The target is MobA from Haematobacter.

Target sequence: MRVGLLLAGGLSRRFGTQDKLLADWTGHPLISWAASALAAVPLEARIAVAAPELSPLLPGYDMLRPPRPAEQSASLRLGVRRAREMGADRLLIVLADMPRIDTATMAAVLSGRGASCVTDGVRRMPPAAFDADSFEALLALEGDRGAGHMLQTITGDGLIQVAPQMLHDIDRPADLTGETSGSE

Starting binder: MNLKLLRALVSAFELYVDPAVEPLKRLADRIERSDDPEEKDELIEELERQIEFYIKDFEHFAEQLRRMREEQ

In silico complex, binder last:
């Protein structure tokens, strides 16, 4: 059973996380880019750790309220726990503030064996995928760093190369001013 | 009615629909080109499954609009 996990409840307070994810980015709500791309991945279930107010934009997601304190590791642990309860044997983790990651990249990460993630040759980032034998390690994570240190050990076929701009996240209001030729 | 949410729903809906349209077209092309009756049947079944996912997504957005009306 393959499960997707959308993390949309981190500690970033510069925006207010909810306001950031509802803000328009290139013609659509920021969260909707990652959420729709993940929804198109062939998965048996999808989980979102997100404020309940975002539920209208998240069809087909099993919604979990971000825990308090809303650290990214706490949100990840909540999602991993739910995925394990569902009987997941592989988990694909996606960040809601990385709108440039597409379905093909997510699917490539999912189809790998063992731990997989994306890289631009310098950084290693979600989307990341883990088998069930890694779930205890994910549940042991603490603080605001998410699964970052686990990504550093991934080698070979577990690394999916992407262009550096695909790894850009939206963290500040100024980041929302990106342009596309297809904007509304 | 919350017009900001209404606009967000319509914008989000587009993102769920557009990426799925091309795979449906590719399935139709594969069905047309196939000479194997068993392969055709499997591809039609997959097309049915993908359309069923669309129906669920449409139902979700319709439900959100219904809830917005009830909260007015």
């Amino acid at each position: 059973m393959r499960v997707g996990l959308l993390l949309a409840g981190g500690l970033s307070r510069r925006f207010g996380t909810q306001d950031k994810l509802l803000a328009d980015w290139t013609g659509h709500p920021l969260i909707s880019w990652a959420a729709s791309a993940l929804a198109a991945v062939p998965l048996e279930a999808r989980i979102a750790v997100a404020a309940p107010e975002l539920s209208p934009l998240l069809p087909g997601y099993d919604m979990l309220r971000p825990p308090r304190p809303a650290e990214q590791s706490a949100s990840l642990r909540l999602g991993v726990r739910r995925a394990r309860e569902m009987g997941a044997d592989r988990l694909l983790i996606v960040l809601a503030d990385m709108p440039r990651i597409d379905t093909a990249t997510m699917a490539a990460v999912l189809s790998g064996r063992g731990a997989s993630c994306v890289t631009d040759g310098v950084r290693r980032m979600p989307p990341a995928a883990f088998d069930a034998d890694s779930f205890e390690a994910l549940l042991a994570l603490e603080g605001d760093r998410g699964a970052g240190h686990m990504l550093q050990t991934i080698t070979g076929d577990g690394l999916i190369q992407v262009a550096p701009q695909m790894l850009h996240d939206i963290d500040r209001p100024a980041d929302l001013t990106g342009e596309t030729s297809g904007s509304e | 009615m919350n017009l900001k949410l209404l606009r967000a729903l319509v914008s989000a809906f587009e993102l769920y629909v557009d990426p799925a349209v091309e795979p449906l077209k590719r399935l139709a092309d594969r069905i047309e080109r196939s000479d194997d009756p068993e392969e055709k049947d499997e591809l039609i079944e997959e097309l049915e499954r993908q359309i069923e996912f669309y129906i669920k997504d449409f139902e979700h957005f319709a439900e959100q609009l219904r809830r917005m009306r009830e909260e007015q």

Every structure here is a computer model, and whether a change strengthens, weakens or preserves binding is likewise computed, not measured.

## Round 1

Problem: The starting binder has no reliable placement on the target, so its contacts are unknown. Is changing tyrosine 16 to asparagine and glutamine 64 to leucine a predicted upgrade for binding?

Solution: No, it's a downgrade. The placement stays uncertain, leaving no contacts to explain why.

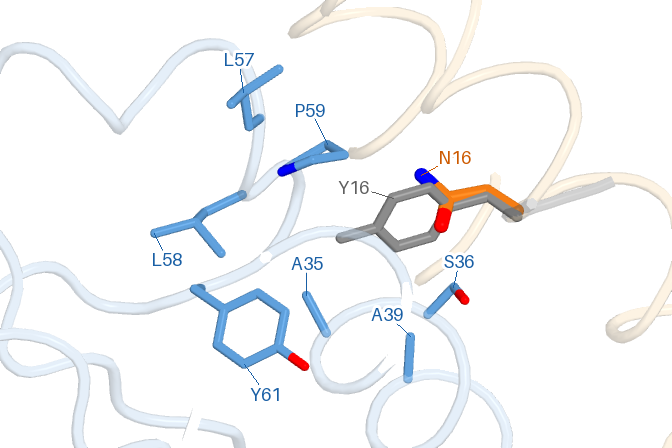
Tyrosine 16 to asparagine near target Ala39 and Leu57, with the old side chain gray, the new one orange and target residues blue. These views use one predicted model apiece and draw its polar contacts as dashes; only those that persist from model to model count as bonds in the text.

## Round 2

Problem: Does modelled binding get worse or better with alanine 12 to glycine, glutamate 14 to glycine, leucine 15 to phenylalanine and phenylalanine 61 to leucine?

Solution: Worse, most likely, and still without a dependable placement. The two flexible glycines may loosen the binder's first helix.

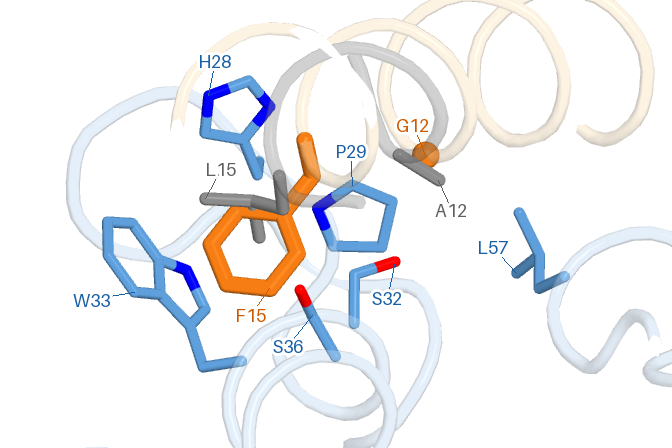
Leucine 15 to phenylalanine and alanine 12 to glycine, with target His28, Trp33 and Leu57.

## Round 3

Problem: Does leucine 15 to phenylalanine alone enhance predicted affinity?

Solution: No, it is diminished. The binder again finds no clear site, so the cause is unknown.

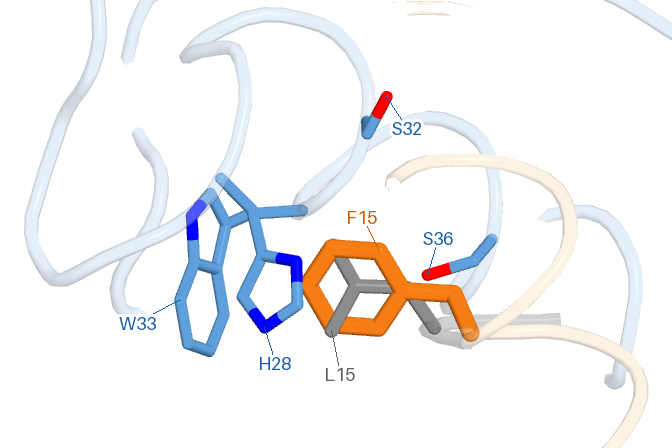
Leucine 15 to phenylalanine, with target His28, Ser32 and Trp33.

## Round 4

Problem: Would alanine 12 to isoleucine, leucine 15 to serine, tyrosine 16 to isoleucine and phenylalanine 61 to glutamate be a gain or a loss for binding?

Solution: A predicted loss, with the placement still unresolved. The starting binder remains the running best.

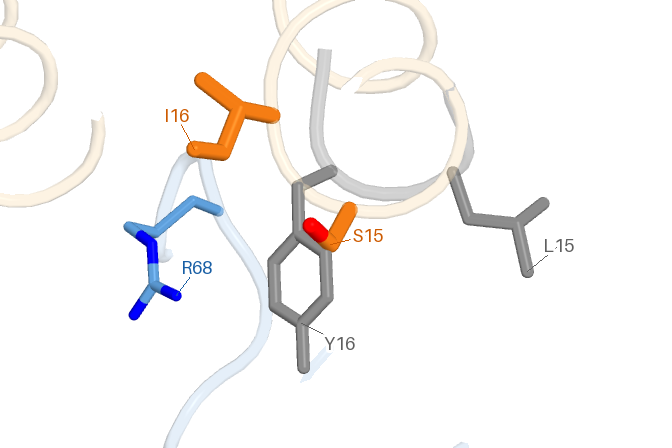
Tyrosine 16 to isoleucine and leucine 15 to serine near target Arg68, with the old binder laid onto the new pose.

## Round 5

Problem: Binder Pro19 lies within the first helix. With proline 19 to asparagine, would the modelled complex be more or less stable?

Solution: Far more stable, and this becomes the running best. The binder now has a definite site, with Asn19 resting against target Ser36 and Ala37 and hydrogen-bonding to Thr103. Proline lacks the backbone NH that a helix uses, so the substitution probably both steadies the helix and supplies a useful polar group.

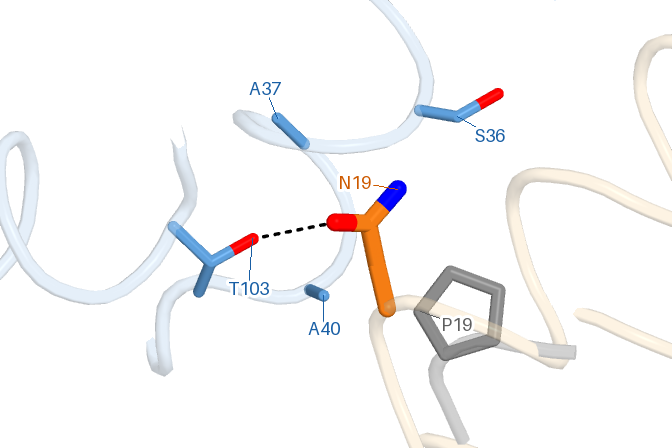
Proline 19 to asparagine, with target Ser36, Ala37 and Thr103.

## Round 6

Problem: Binder Ala8 touches target Leu57, and Asn19 holds its new contacts. Would alanine 8 to tryptophan and asparagine 19 to leucine help or hurt the interaction?

Solution: They are predicted to hurt, and both are dropped. Trp8 extends to target Leu22 and Pro56, while Leu19 still meets Ser36 and Ala37 but cannot hydrogen-bond to Thr103. Either the lost bond or tryptophan's bulk could be responsible.

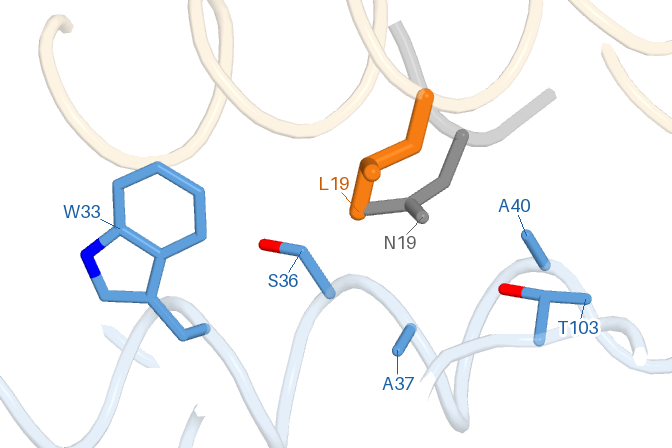
Asparagine 19 to leucine, with target Ser36, Ala37 and Thr103.

## Round 7

Problem: Phe53, on the binder's second helix, lies against target Pro42. Is phenylalanine 53 to asparagine an upgrade over the running best?

Solution: Yes, a large predicted upgrade, and it is kept. Asn53 makes no lasting target contact, and Asn19 loses its bond to Thr103. But binder Leu9 and Tyr16 gain contacts with target Pro56 and Ala35, respectively. Removing the ring may let the binder seat better.

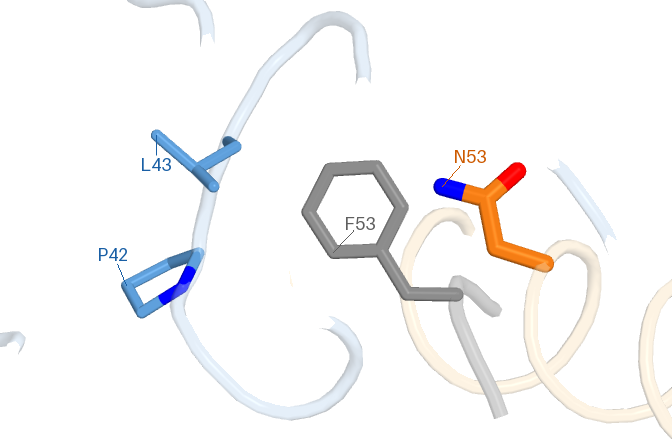
Phenylalanine 53 to asparagine, with target Pro42 and Leu43.

## Round 8

Problem: Binder His60 hydrogen-bonds to the backbone of target Ser55 and Pro56 and touches Pro56 and Pro59. Does modelled binding get worse or better with histidine 60 to asparagine?

Solution: Much worse, most likely, so His60 stays. Asn60 touches target Pro59 and Gly60 but makes neither bond, and binder Tyr16 loses its bond to the target's Leu57 backbone. In this pose, the shorter side chain seems unable to replace histidine as an anchor.

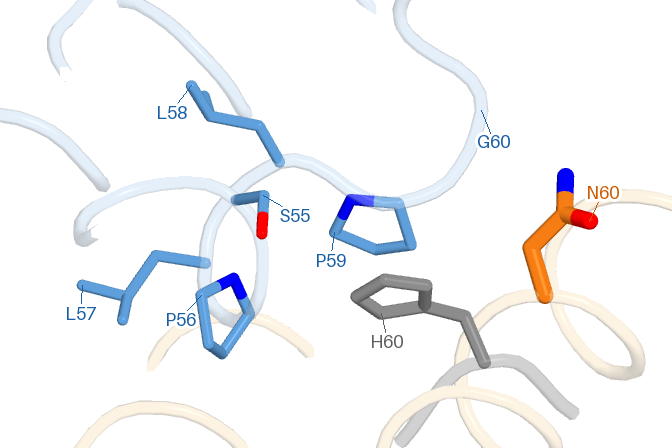
Histidine 60 to asparagine, with target Ser55, Pro56, Pro59 and Gly60.

## Round 9

Problem: Binder Leu9 touches target Pro56, Glu14 meets His28, Asn19 hydrogen-bonds to Ser36, and Tyr54 grazes Ala39 and Ala40. Do leucine 9 to arginine, glutamate 14 to tyrosine, asparagine 19 to glycine and tyrosine 54 to lysine enhance predicted affinity?

Solution: No, it is greatly diminished, and none is kept. Arg9 adds contact with target Leu57, Tyr14 stays against His28, and Lys54 bonds to the Ala39 backbone. Gly19, however, gives up Ser36 and may weaken the helix, making it one plausible culprit.

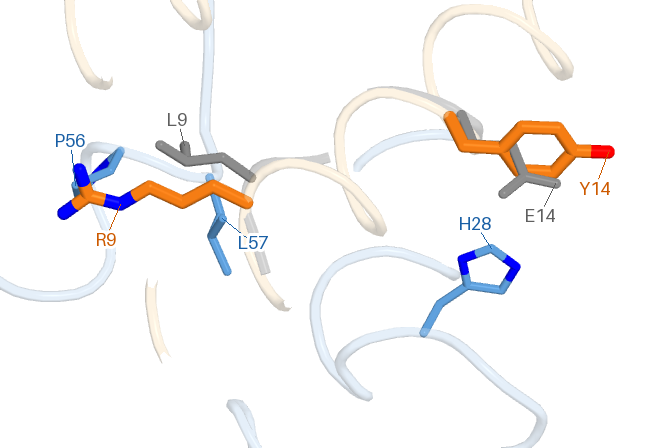
Leucine 9 to arginine and glutamate 14 to tyrosine, with target His28, Pro56 and Leu57.

## Round 10

Problem: Binder Pro23 brushes target Ala40, Arg49 brushes Leu43, Asp57 forms a salt bridge with Arg46, and His60 retains its backbone bonds. Would proline 23 to methionine, arginine 49 to alanine, aspartate 57 to glutamine and histidine 60 to asparagine be a gain or a loss?

Solution: A predicted gain, and all four carry forward. The binder shifts: Met23 lies against target Thr103 and Ala104, Ala49 skims Pro42, Gln57 meets Ala39, and Asn60 touches Pro59 and Gly60. Removing another helical proline may help offset the lost salt bridge and bonds. Asn60, costly alone, is tolerated in this combination.

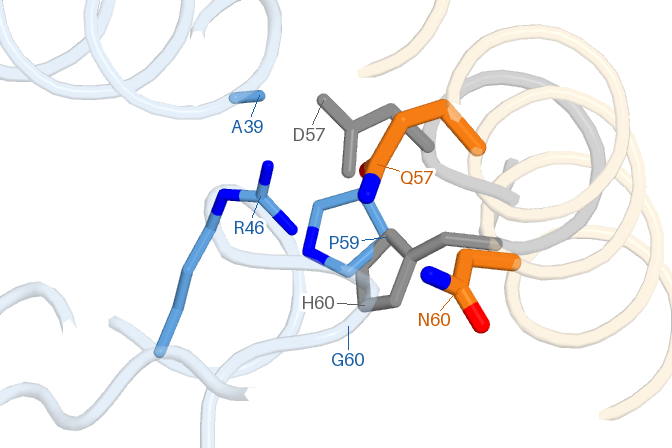
Histidine 60 to asparagine and aspartate 57 to glutamine, with target Ala39, Arg46 and Pro59 and the old binder laid onto the new pose.

## Round 11

Problem: Binder Leu9 grazes target Pro56 and Pro59, Tyr16 covers Ala39 and Ala40, and Met68 has no regular partner. With leucine 9, tyrosine 16 and methionine 68 each changed to phenylalanine, would the modelled complex be more or less stable?

Solution: About equally stable, so the running best stands. Phe9 remains peripheral, Phe16 covers the same alanines, and Phe68 reaches target Pro56. Binder Arg26 gains a salt bridge to target Asp102, but the added contacts bring no clear benefit.

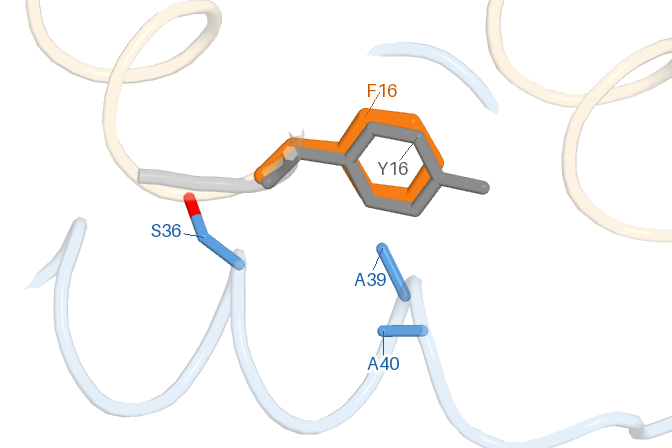
Tyrosine 16 to phenylalanine, with target Ser36, Ala39 and Ala40.

## Round 12

Problem: Binder Ala20 makes only glancing contact with target Ala40. Would alanine 20 to glycine help or hurt?

Solution: It is expected to hurt, so Ala20 stays. Gly20 keeps that faint contact, while binder Gln57 leaves target Ala39 and new hydrogen bonds appear elsewhere. Glycine's poor helix propensity may matter more than these rearrangements.

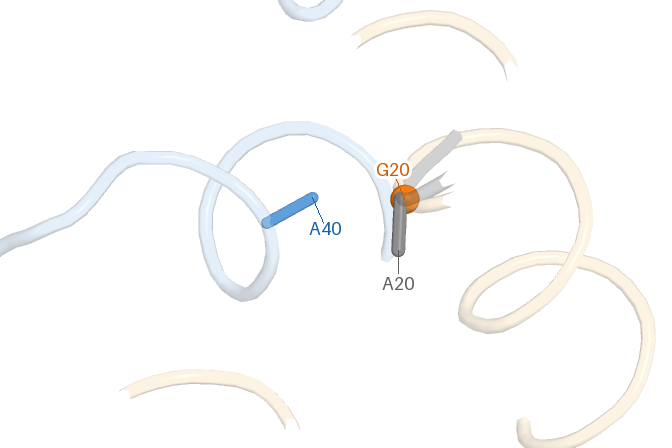
Alanine 20 to glycine, with target Ala40.

## Round 13

Problem: Binder Leu5 touches target Pro56, Leu9 sits at the interface's edge, and the Ala12 backbone hydrogen-bonds to target Ser36. Are leucine 5 to isoleucine, leucine 9 to phenylalanine and alanine 12 to valine an upgrade together?

Solution: Yes, a predicted upgrade, and all are kept. Ile5 holds target Pro56 and Phe9 only skims it. Val12 fits against target Ser32 and Leu57, while binder Asn19 takes over hydrogen bonding to Ser36. Valine's extra carbons may fill a small gap, though it is not tested alone.

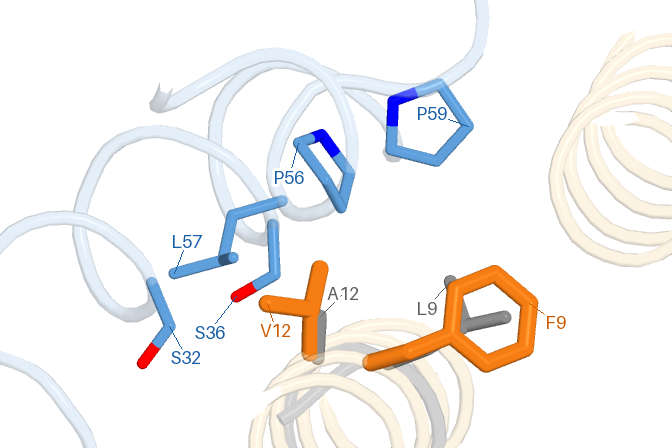
Alanine 12 to valine and leucine 9 to phenylalanine, with target Ser32, Pro56 and Leu57.

## Round 14

Problem: Binder Tyr16 covers target Ala39 and Ala40, while Tyr54 has no consistent target contact. Does modelled binding get worse or better with tyrosine 16 to phenylalanine and tyrosine 54 to threonine?

Solution: Better, most likely, giving a new running best. Phe16 keeps both alanines, which need no hydroxyl, and Thr54 stays clear of the target. Binder Arg26 pairs with target Asp102, and Gln50 bonds to the Ala40 backbone. Phe16 also appeared in the neutral round 11, so the gain may depend on Thr54 or other intervening substitutions.

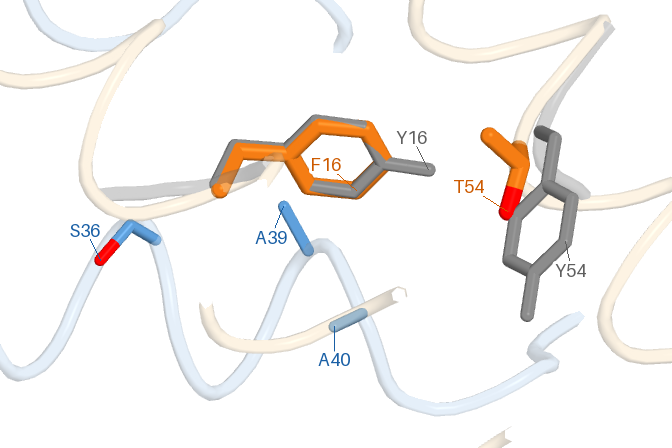
Tyrosine 16 to phenylalanine and tyrosine 54 to threonine, with target Ser36, Ala39 and Ala40.

## Round 15

Problem: Binder Ile5 touches target Pro56, and Gln57 touches Ala39. Binder Gln50 hydrogen-bonds to the target's Ala40 backbone, and Asn53 to its Ala39 backbone and Arg46. Do isoleucine 5 to phenylalanine, glutamine 50 to isoleucine, asparagine 53 to phenylalanine and glutamine 57 to serine enhance predicted affinity?

Solution: No, it is sharply diminished. Phe5 and Phe53 touch more target residues, but Ile50 and Ser57 hardly reach the surface, and the hydrogen bonds from positions 50 and 53 vanish. Nonpolar contact probably cannot replace them, and round 7 also favors asparagine over phenylalanine at 53.

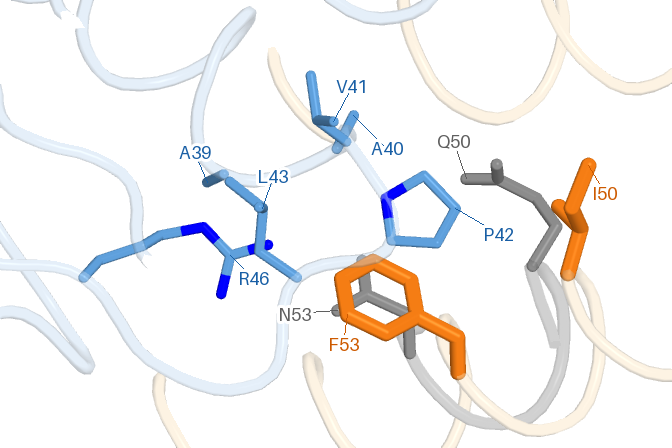
Asparagine 53 to phenylalanine and glutamine 50 to isoleucine, with target Ala39, Ala40, Pro42 and Arg46.

## What the target wants

The overall best comes from round 14, with a confidently modelled interface and far better predicted binding than the start.

Final binder: MNLKILRAFVSVFELFVDNAVEMLKRLADRIERSDDPEEKDELIEELEAQIENTIKQFENFAEQLRRMREEQ

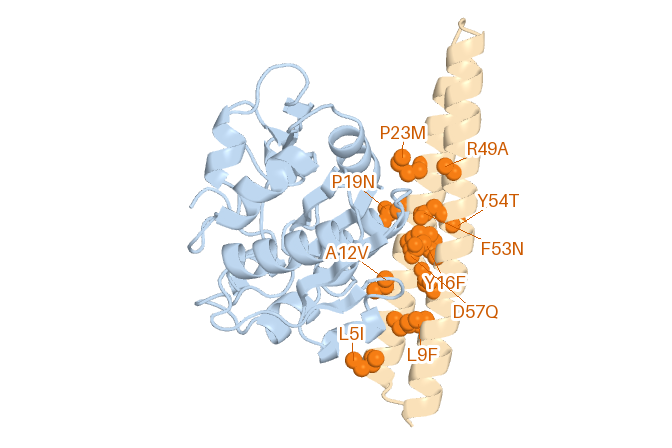
The final complex, with the target pale blue, the binder pale orange and side chains that differ from the start as orange spheres.

On the binder's first helix, the predictions favor nonpolar side chains: Ile5, Ala8 and Val12 against target Pro56 and Leu57, Leu15 against His28, Ser32 and Trp33, Phe16 over Ala39 and Ala40, and Met23 beside Thr103 and Ala104. Polar binder residues complete this face, with Ser11 bonding to target His28, Asn19 to Ser36 and Arg26 to Asp102.

On the second helix, they favor amides at binder positions 50 and 53, bonding to the target's Ala39 and Ala40 backbone and to Arg46. Binder Gln57 meets target Ala39, while Asn60, Phe61, Gln64 and Met68 cover the patch around target Pro56 and Pro59.

The predictions argue against proline at binder position 19, glycine within the first helix and phenylalanine at 53. They also discourage trading hydrogen bonds for bulk, since touching more of the target does not reliably improve modelled binding.